The target was a DUF5318 domain-containing protein.

Target sequence: MRTQRGLVDYALQRRALLAEVRSGRAGIDDVCDASPYLLRAAKFHGVATDVVCPMCRKEPLTHVYWVYGDEIKHMAGSARVPDELEAMAGTFGEFSVYQVEVCRTCSWNHLVAAFVMGKKGEAAPRRRRAVK

Starting nanobody, numbered sequentially along its chain: DVQLVESGGGLVQPGGSLRLSCAASGFTFSIYIMGWFRQAPGKEREFIGAIAFDGALKWYAYSEKGRFTISRDNSKNTLYLQMNSLRPEDTAVYYCAAGRNADRSGSNVKYWGQGTLVTVSS

Co-folded model of the target and the binder:
């Protein structure tokens, strides 16, 4: 993502969780728990990756990008693909993006990264109000 | 035997402040996104805000971010909600929530607390 700011990477937490599962301190059902909502988002709005699922090892992971923020109004809570994120970043003020990995076969899921996109520091702009 | 136990609720005057806590046990706290929801009498449960693993990312319900601050202490397995400038409309049962993904609807919440009552009244 070329316009992202404030990147937080969750790879260390992911590795630690996988270690807990391998040791038996966390159960498979505790981590293969993707909700029906996330699985649907992965199916219809997901982005394929080359990374094989660390739990079932049968399917490449899918990424889902959730967006939130006051500046994106009714789009908050929706899943977007990277091209849509770039378009939104050119249109709206700051919004948060949460990148989640999910296995569509075994329901493994984990946060991959979180970051901010959109136009920096702008006050709520005076859009053509009559249209809204 | 997962437990989320909220505390710190009570009666507070309008304009006052209150700090809620949620003590977590029975799961690996540091890998969960933690959040707060509330439910006023006769209303649907509503999202207040959430905080990611290390506390670096937070997100709040649309108009509430200026008055409420979410924080977490992973060394104590505890989630916090600092509420300032309280109004009678904030009267509700406040619930701690834990899940693996960001979600404003509660659909991705895996564990719920029992709730703590906050009453804002003169």
């Amino acid at each position: 993502m070329r316009t992202q700011r404030g990147l937080v990477d969750y790879a260390l937490q992911r590795r630690a969780l996988l270690a807990e599962v391998r040791s038996g301190r966390a159960g498979i059902d505790d981590v293969c728990d993707a909700s029906p909502y996330l699985l649907r988002a992965a199916k219809f709005h997901g982005v394929a990756t080359d990374v094989v699922c660390p739990m079932c090892r049968k399917e490449p992971l899918t990424h889902v990008y959730w967006v939130y923020g006051d500046e994106i109004k009714h789009m908050a809570g929706s899943a977007r693909v990277p091209d849509e994120l770039e378009a939104m970043a050119g249109t709206f003020g700051e919004f948060s993006v949460y990148q989640v990995e999910v296995c569509r076969t075994c329901s493994w899921n984990h946060l991959v990264a979180a970051f901010v996109m959109g136009k920096k520091g702008e006050a709520a702009p005076r859009r053509r109000r009559a249209v809204k | 035997d997962v437990q989320l136990v909220e505390s710190g609720g009570g009666l507070v005057q309008p304009g006052g402040s209150l700090r809620l806590s949620c003590a977590a046990s029975g799961f690996t706290f540091s890998i969960y996104i933690m959040g707060w929801f509330r439910q006023a009498p006769g209303k649907e449960r509503e999202f207040i805000g959430a905080i990611a693993f290390d506390g670096a990312l937070k997100w709040y319900a649309y108009s509430e971010k200026g008055r409420f601050t979410i924080s977490r202490d992973n060394s104590k397995n505890t989630l916090y909600l600092q509420m300032n400038s309280l109004r009678p409309e904030d009267t509700a049962v406040y619930y701690c929530a834990a899940g693996r993904n960001a979600d404003r609807s509660g659909s991705n919440v895996k564990y719920w607390g029992q709730g703590t009552l906050v009453t804002v009244s003169s």

All structures and binding changes described here were computed predictions, not measurements.

## Variant 1: W59→V

The mutation W59→V left predicted binding unchanged relative to the running best, at this point the starting design. In the binder's CDR2, W59 had packed against target Y98. Valine kept that contact, while binder I33 gained one with target L111, suggesting that the large indole ring was dispensable. The mutation was not kept.

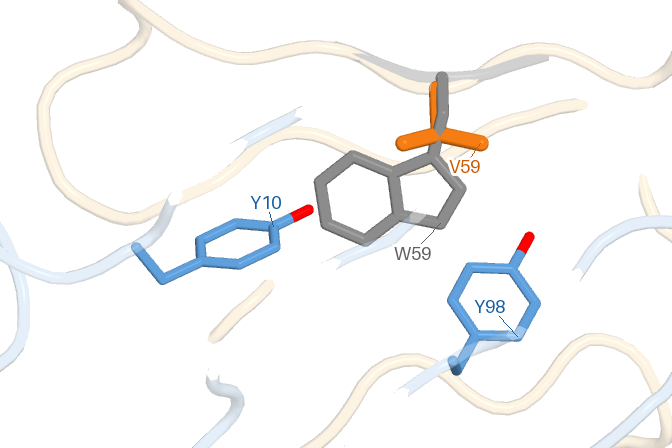
W59→V near target Y10 and Y98, with the old binder laid onto the new pose, the old side chain gray, the new one orange and target residues blue. In every panel, a dashed line is a polar contact in that particular model; the description keeps to bonds found in a majority of the models.

## Variant 2: F53→W

Against the running best, F53→W tied on predicted affinity. Both aromatic side chains at this CDR2 position lay against target Y10, Q13, H110 and L111, although the binder shifted its pose. The larger ring found no additional partner, and F53 stayed.

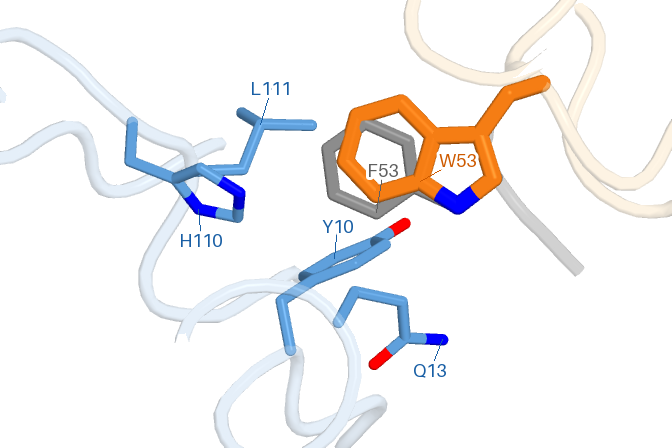
F53→W with target Y10, Q13, H110 and L111.

## Variant 3: Y111→F

Versus the running best, Y111→F was expected to be an equally good binder. The mutation removed a hydroxyl group from CDR3, but neither residue made a consistent contact with the target, which probably explained the tie. The binder kept Y111.

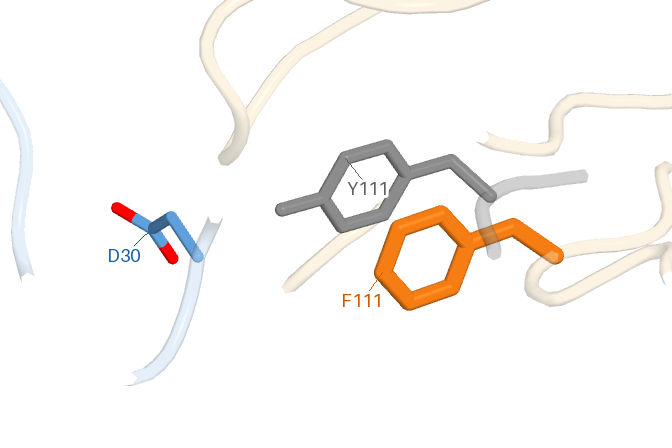
Y111→F with target D30.

## Variant 4: I31→F

I31→F was predicted to enhance affinity. In CDR1, isoleucine had touched only target L17, whereas phenylalanine lay along a target helix, against Q13, A16, L17 and E20. A broad ring can cover both hydrophobic residues and the carbon stems of polar ones, a plausible source of the gain. Hydrogen bonds also formed from the backbone of binder S30 to target Q13, and from binder R100 to target N109 and the V31 backbone. This variant became the running best.

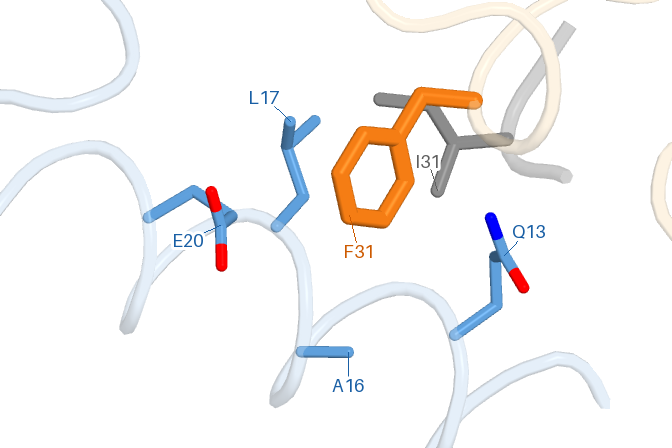
I31→F with target Q13, A16, L17 and E20.

## Variant 5: F31→T

The mutation F31→T greatly weakened predicted binding relative to the running best. Phenylalanine had covered target Q13, A16, L17 and E20, but the threonine variant could not be placed reliably, so its contacts were unknown. A short, polar side chain was presumably a poor cover for this helical surface. F31 stayed.

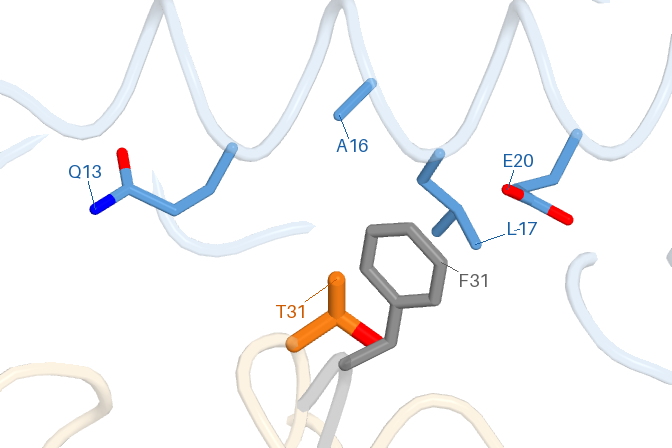
F31→T with target Q13, A16, L17 and E20.

## Variant 6: L57→S

Against the running best, L57→S won on predicted affinity. This CDR2 position traded leucine's packing against target Y98 for a hydrogen bond to target Y10, in a loop. Binder A52 also settled against Y10, and binder R100 bonded to the backbone of target D30. These gains apparently outweighed the loss of hydrogen bonds from binder S30 and R100 to target Q13 and N109, respectively, and of binder K110's packing against target D33. S57 was carried forward with F31.

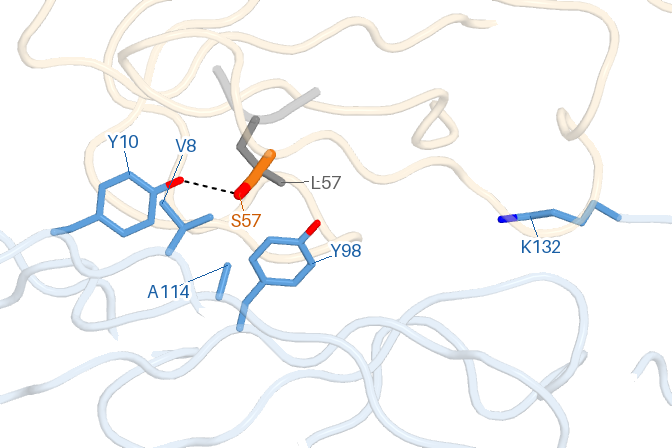
L57→S with target V8, Y10, Y98, A114 and K132.

## Variant 7: S107→L

Versus the running best, S107→L was expected to bind about equally well. In CDR3, serine had rested against target Y37, while leucine found no lasting partner. Binder D103 also left Y37, and binder N108 lost its hydrogen bond to target S35. New packing of binder R104 against target Y37 and W66 may have compensated. S107 stayed.

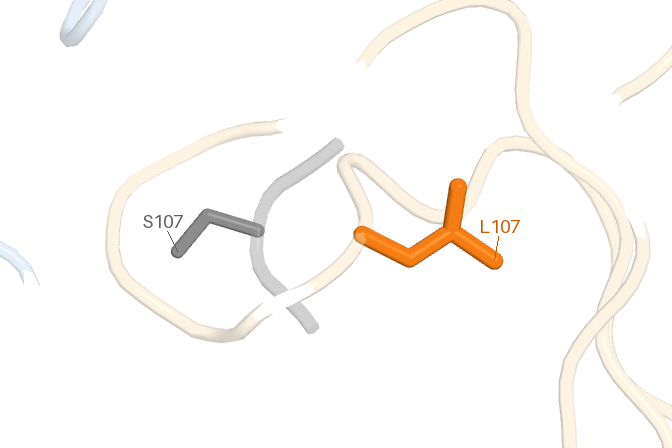
S107→L, with the old binder laid onto the new pose and no target residue close enough to draw.

## Variant 8: W59→M

W59→M was predicted to preserve affinity. In the running best, binder W59 lay against Y68 and Y98 on the target's strands, and flexible methionine reached both. Together with the earlier valine, this suggested that the position accepted hydrophobic side chains of quite different shapes. W59 was retained.

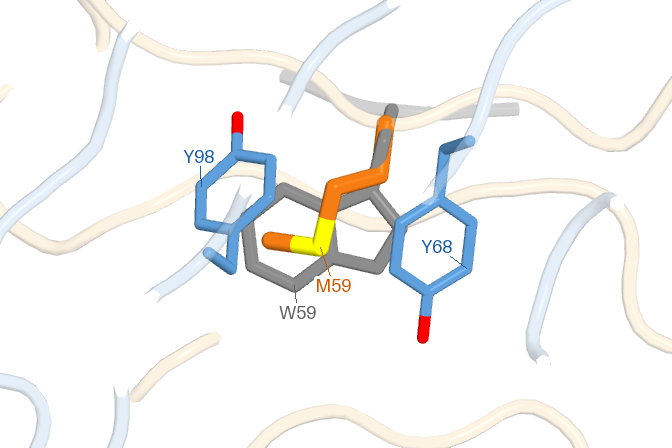
W59→M with target Y68 and Y98.

## Variant 9: F31→L

The mutation F31→L left modelled binding essentially unchanged. Phenylalanine was by now contacting target A16, L17 and E20, and leucine reached these plus Q13. Among other adjustments, binder T28 gained a hydrogen bond to target E20, and binder R100 lost its salt bridge to target D33. An aromatic ring therefore seemed unnecessary. Shape may have mattered more, since isoleucine and threonine, which both fared worse, branch right beside the backbone. F31 stayed.

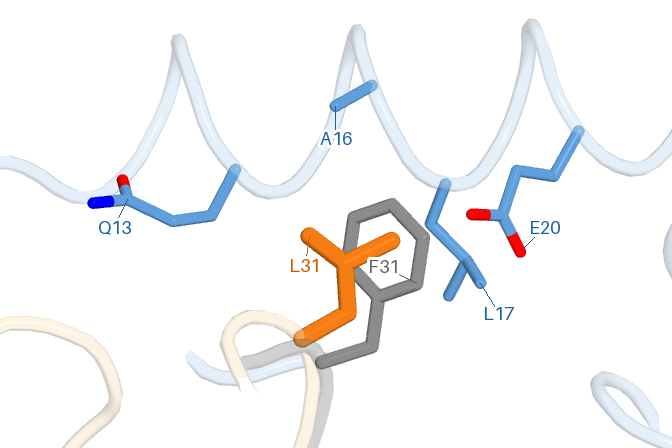
F31→L with target Q13, A16, L17 and E20.

## Variant 10: R104→E

Against the running best, R104→E tied on predicted affinity. Both CDR3 residues packed against target Y68 and hydrogen-bonded to it through their backbone. As the pose shifted, glutamate replaced arginine's bond to the backbone of target A76 with packing and a hydrogen bond at target Y98. Neither formed a salt bridge, perhaps explaining why reversing the charge was tolerated. R104 was kept.

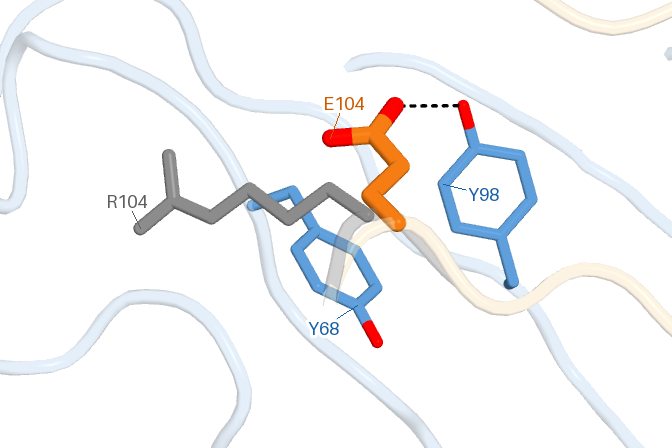
R104→E with target Y68 and Y98, the old binder laid onto the new pose.

## Variant 11: A52→W

Versus the running best, A52→W was expected to be the weaker binder. Tryptophan kept this CDR2 position's contact with target Y10 and added target L111. However, the pose moved, binder S57 lost its hydrogen bond to Y10, and binder D103 left target Y37. The extra bulk probably disrupted more than it contributed, and A52 stayed.

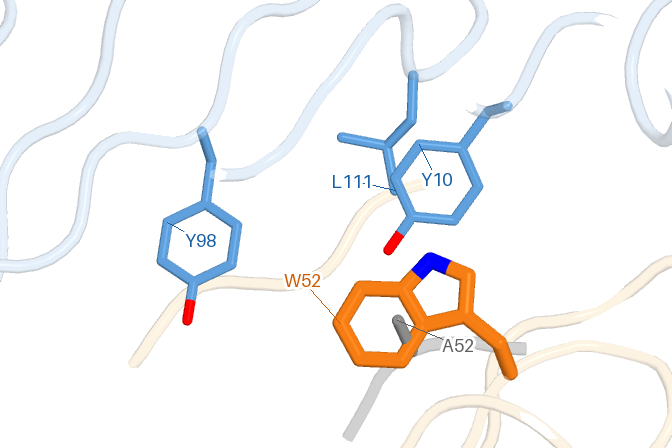
A52→W with target Y10, Y98 and L111.

## Variant 12: A102→M

A102→M was predicted to enhance affinity greatly. In CDR3, alanine had only grazed target W66 and Y68, and methionine merely brushed Y68, so the local contacts did not explain the gain. Elsewhere, binder Y32 gained a hydrogen bond to target D30, and the backbone of binder S30 regained its bond to target Q13. Binder R100 packed against target L17, giving up its contacts with target V31 and the D30 backbone. M102 joined F31 and S57 in the running best.

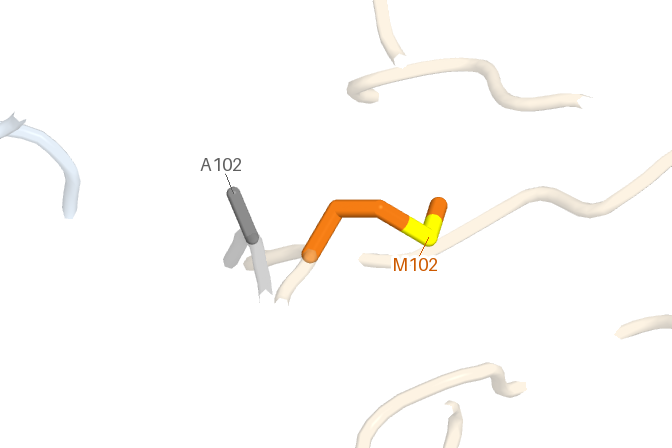
A102→M, with no target residue close enough to draw.

## Variant 13: S107→L

The mutation S107→L, now made alongside M102, weakened predicted binding. Here serine had hydrogen-bonded to target S35, which leucine's side chain could not do. Leucine packed against target Y37 instead, and binder K110 gained a salt bridge to target D33. Serine had lacked that hydrogen bond when the same mutation tied earlier, so it may now have had more to lose. S107 stayed.

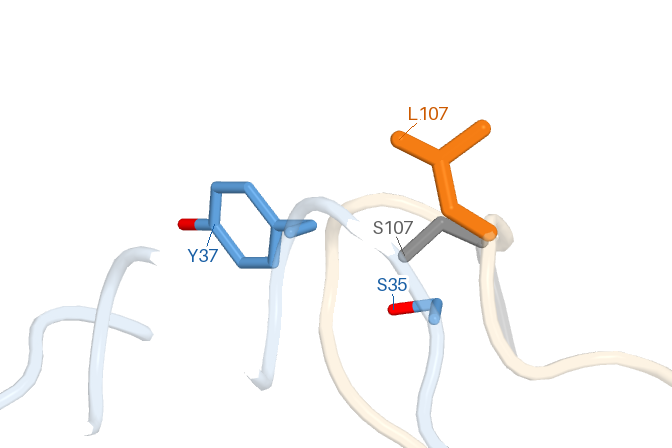
S107→L with target S35 and Y37.

## Variant 14: S57→W

Against the running best, S57→W lost on predicted affinity. Tryptophan spread across target V8, A114, F115 and V116, and binder K110 gained packing against target D30 and a salt bridge to target D33. These additions apparently failed to replace serine's hydrogen bond to target Y10. S57 was retained.

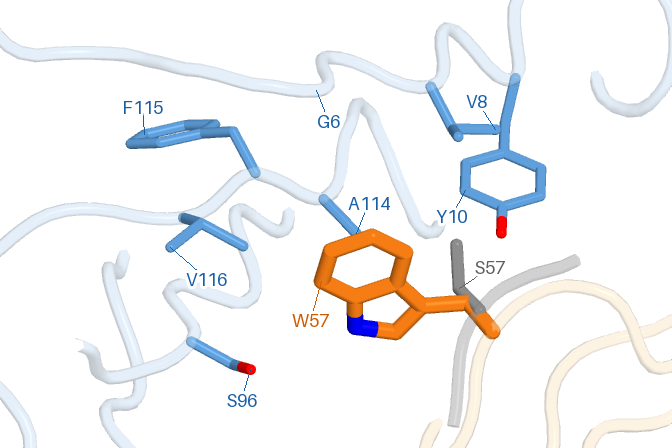
S57→W with target G6, V8, Y10, S96, A114, F115 and V116.

## Variant 15: S57→L

Versus the running best, the reversion S57→L was expected to be a far weaker binder. Leucine touched target Y10, Y98 and A114, and binder K110 again paired with target D33, but the hydrogen bond to Y10 was gone. Every comparison at position 57 thus pointed to the value of that bond, although the contacts did not explain why leucine cost more than the larger tryptophan. S57 stayed.

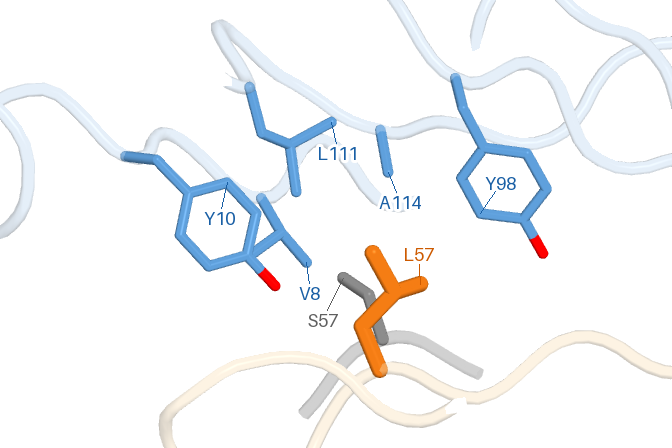
S57→L with target V8, Y10, Y98, L111 and A114.

## Variant 16: K110→W

K110→W was predicted to lower affinity. This CDR3 lysine had formed a salt bridge with target D30, whereas tryptophan packed against target D33 and hydrogen-bonded to it. Target D30 also lost its hydrogen bond with binder Y32 and its salt bridge with binder R100. A positive charge probably suited this acidic patch better than a neutral ring, and K110 was kept.

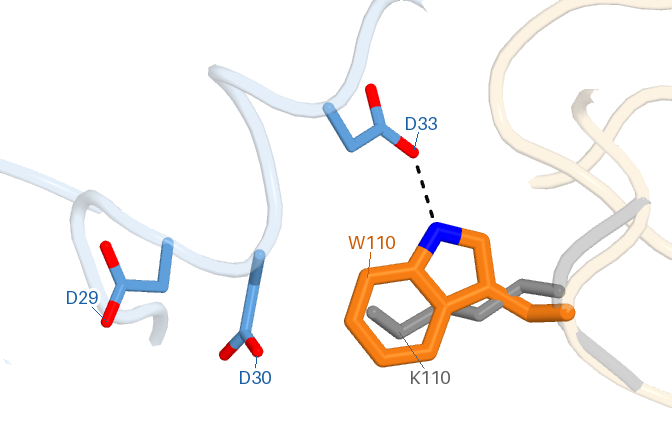
K110→W with target D29, D30 and D33.

## The overall best

Variant 12, carrying I31→F, L57→S and A102→M, was the best design. Its interface was modelled with confidence, and its predicted binding was far better than the starting design's.

Final sequence: DVQLVESGGGLVQPGGSLRLSCAASGFTFSFYIMGWFRQAPGKEREFIGAIAFDGASKWYAYSEKGRFTISRDNSKNTLYLQMNSLRPEDTAVYYCAAGRNMDRSGSNVKYWGQGTLVTVSS

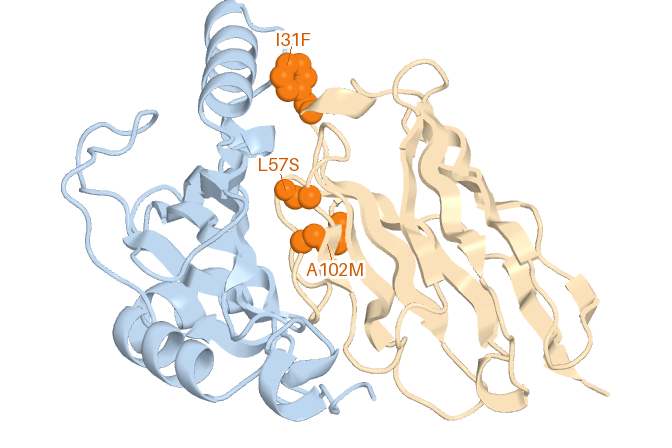
The final complex, with the target pale blue, the binder pale orange and side chains that differ from the start as orange spheres.

## What the predictions favored

At binder position 31, the predictions favored phenylalanine or leucine against the target helix around L17. In CDR2, they favored small residues beside target Y10: alanine at 52 and a hydrogen-bonding serine at 57. Binder position 53 accepted either aromatic residue tried, and 59 accepted several hydrophobic ones against target Y98.

In CDR3, they favored methionine at 102, for reasons the contacts left unclear, serine at 107 bonding to target S35, and lysine at 110, which joined binder R100 at target D30. Binder position 104 tolerated either charge.

The choices to avoid in the binder were isoleucine and especially threonine at 31, tryptophan at 52 or 110, leucine or tryptophan at 57, and leucine at 107 once M102 was present. Around target Y10 and D30, the predictions favored keeping hydrogen bonds and salt bridges over adding hydrophobic bulk.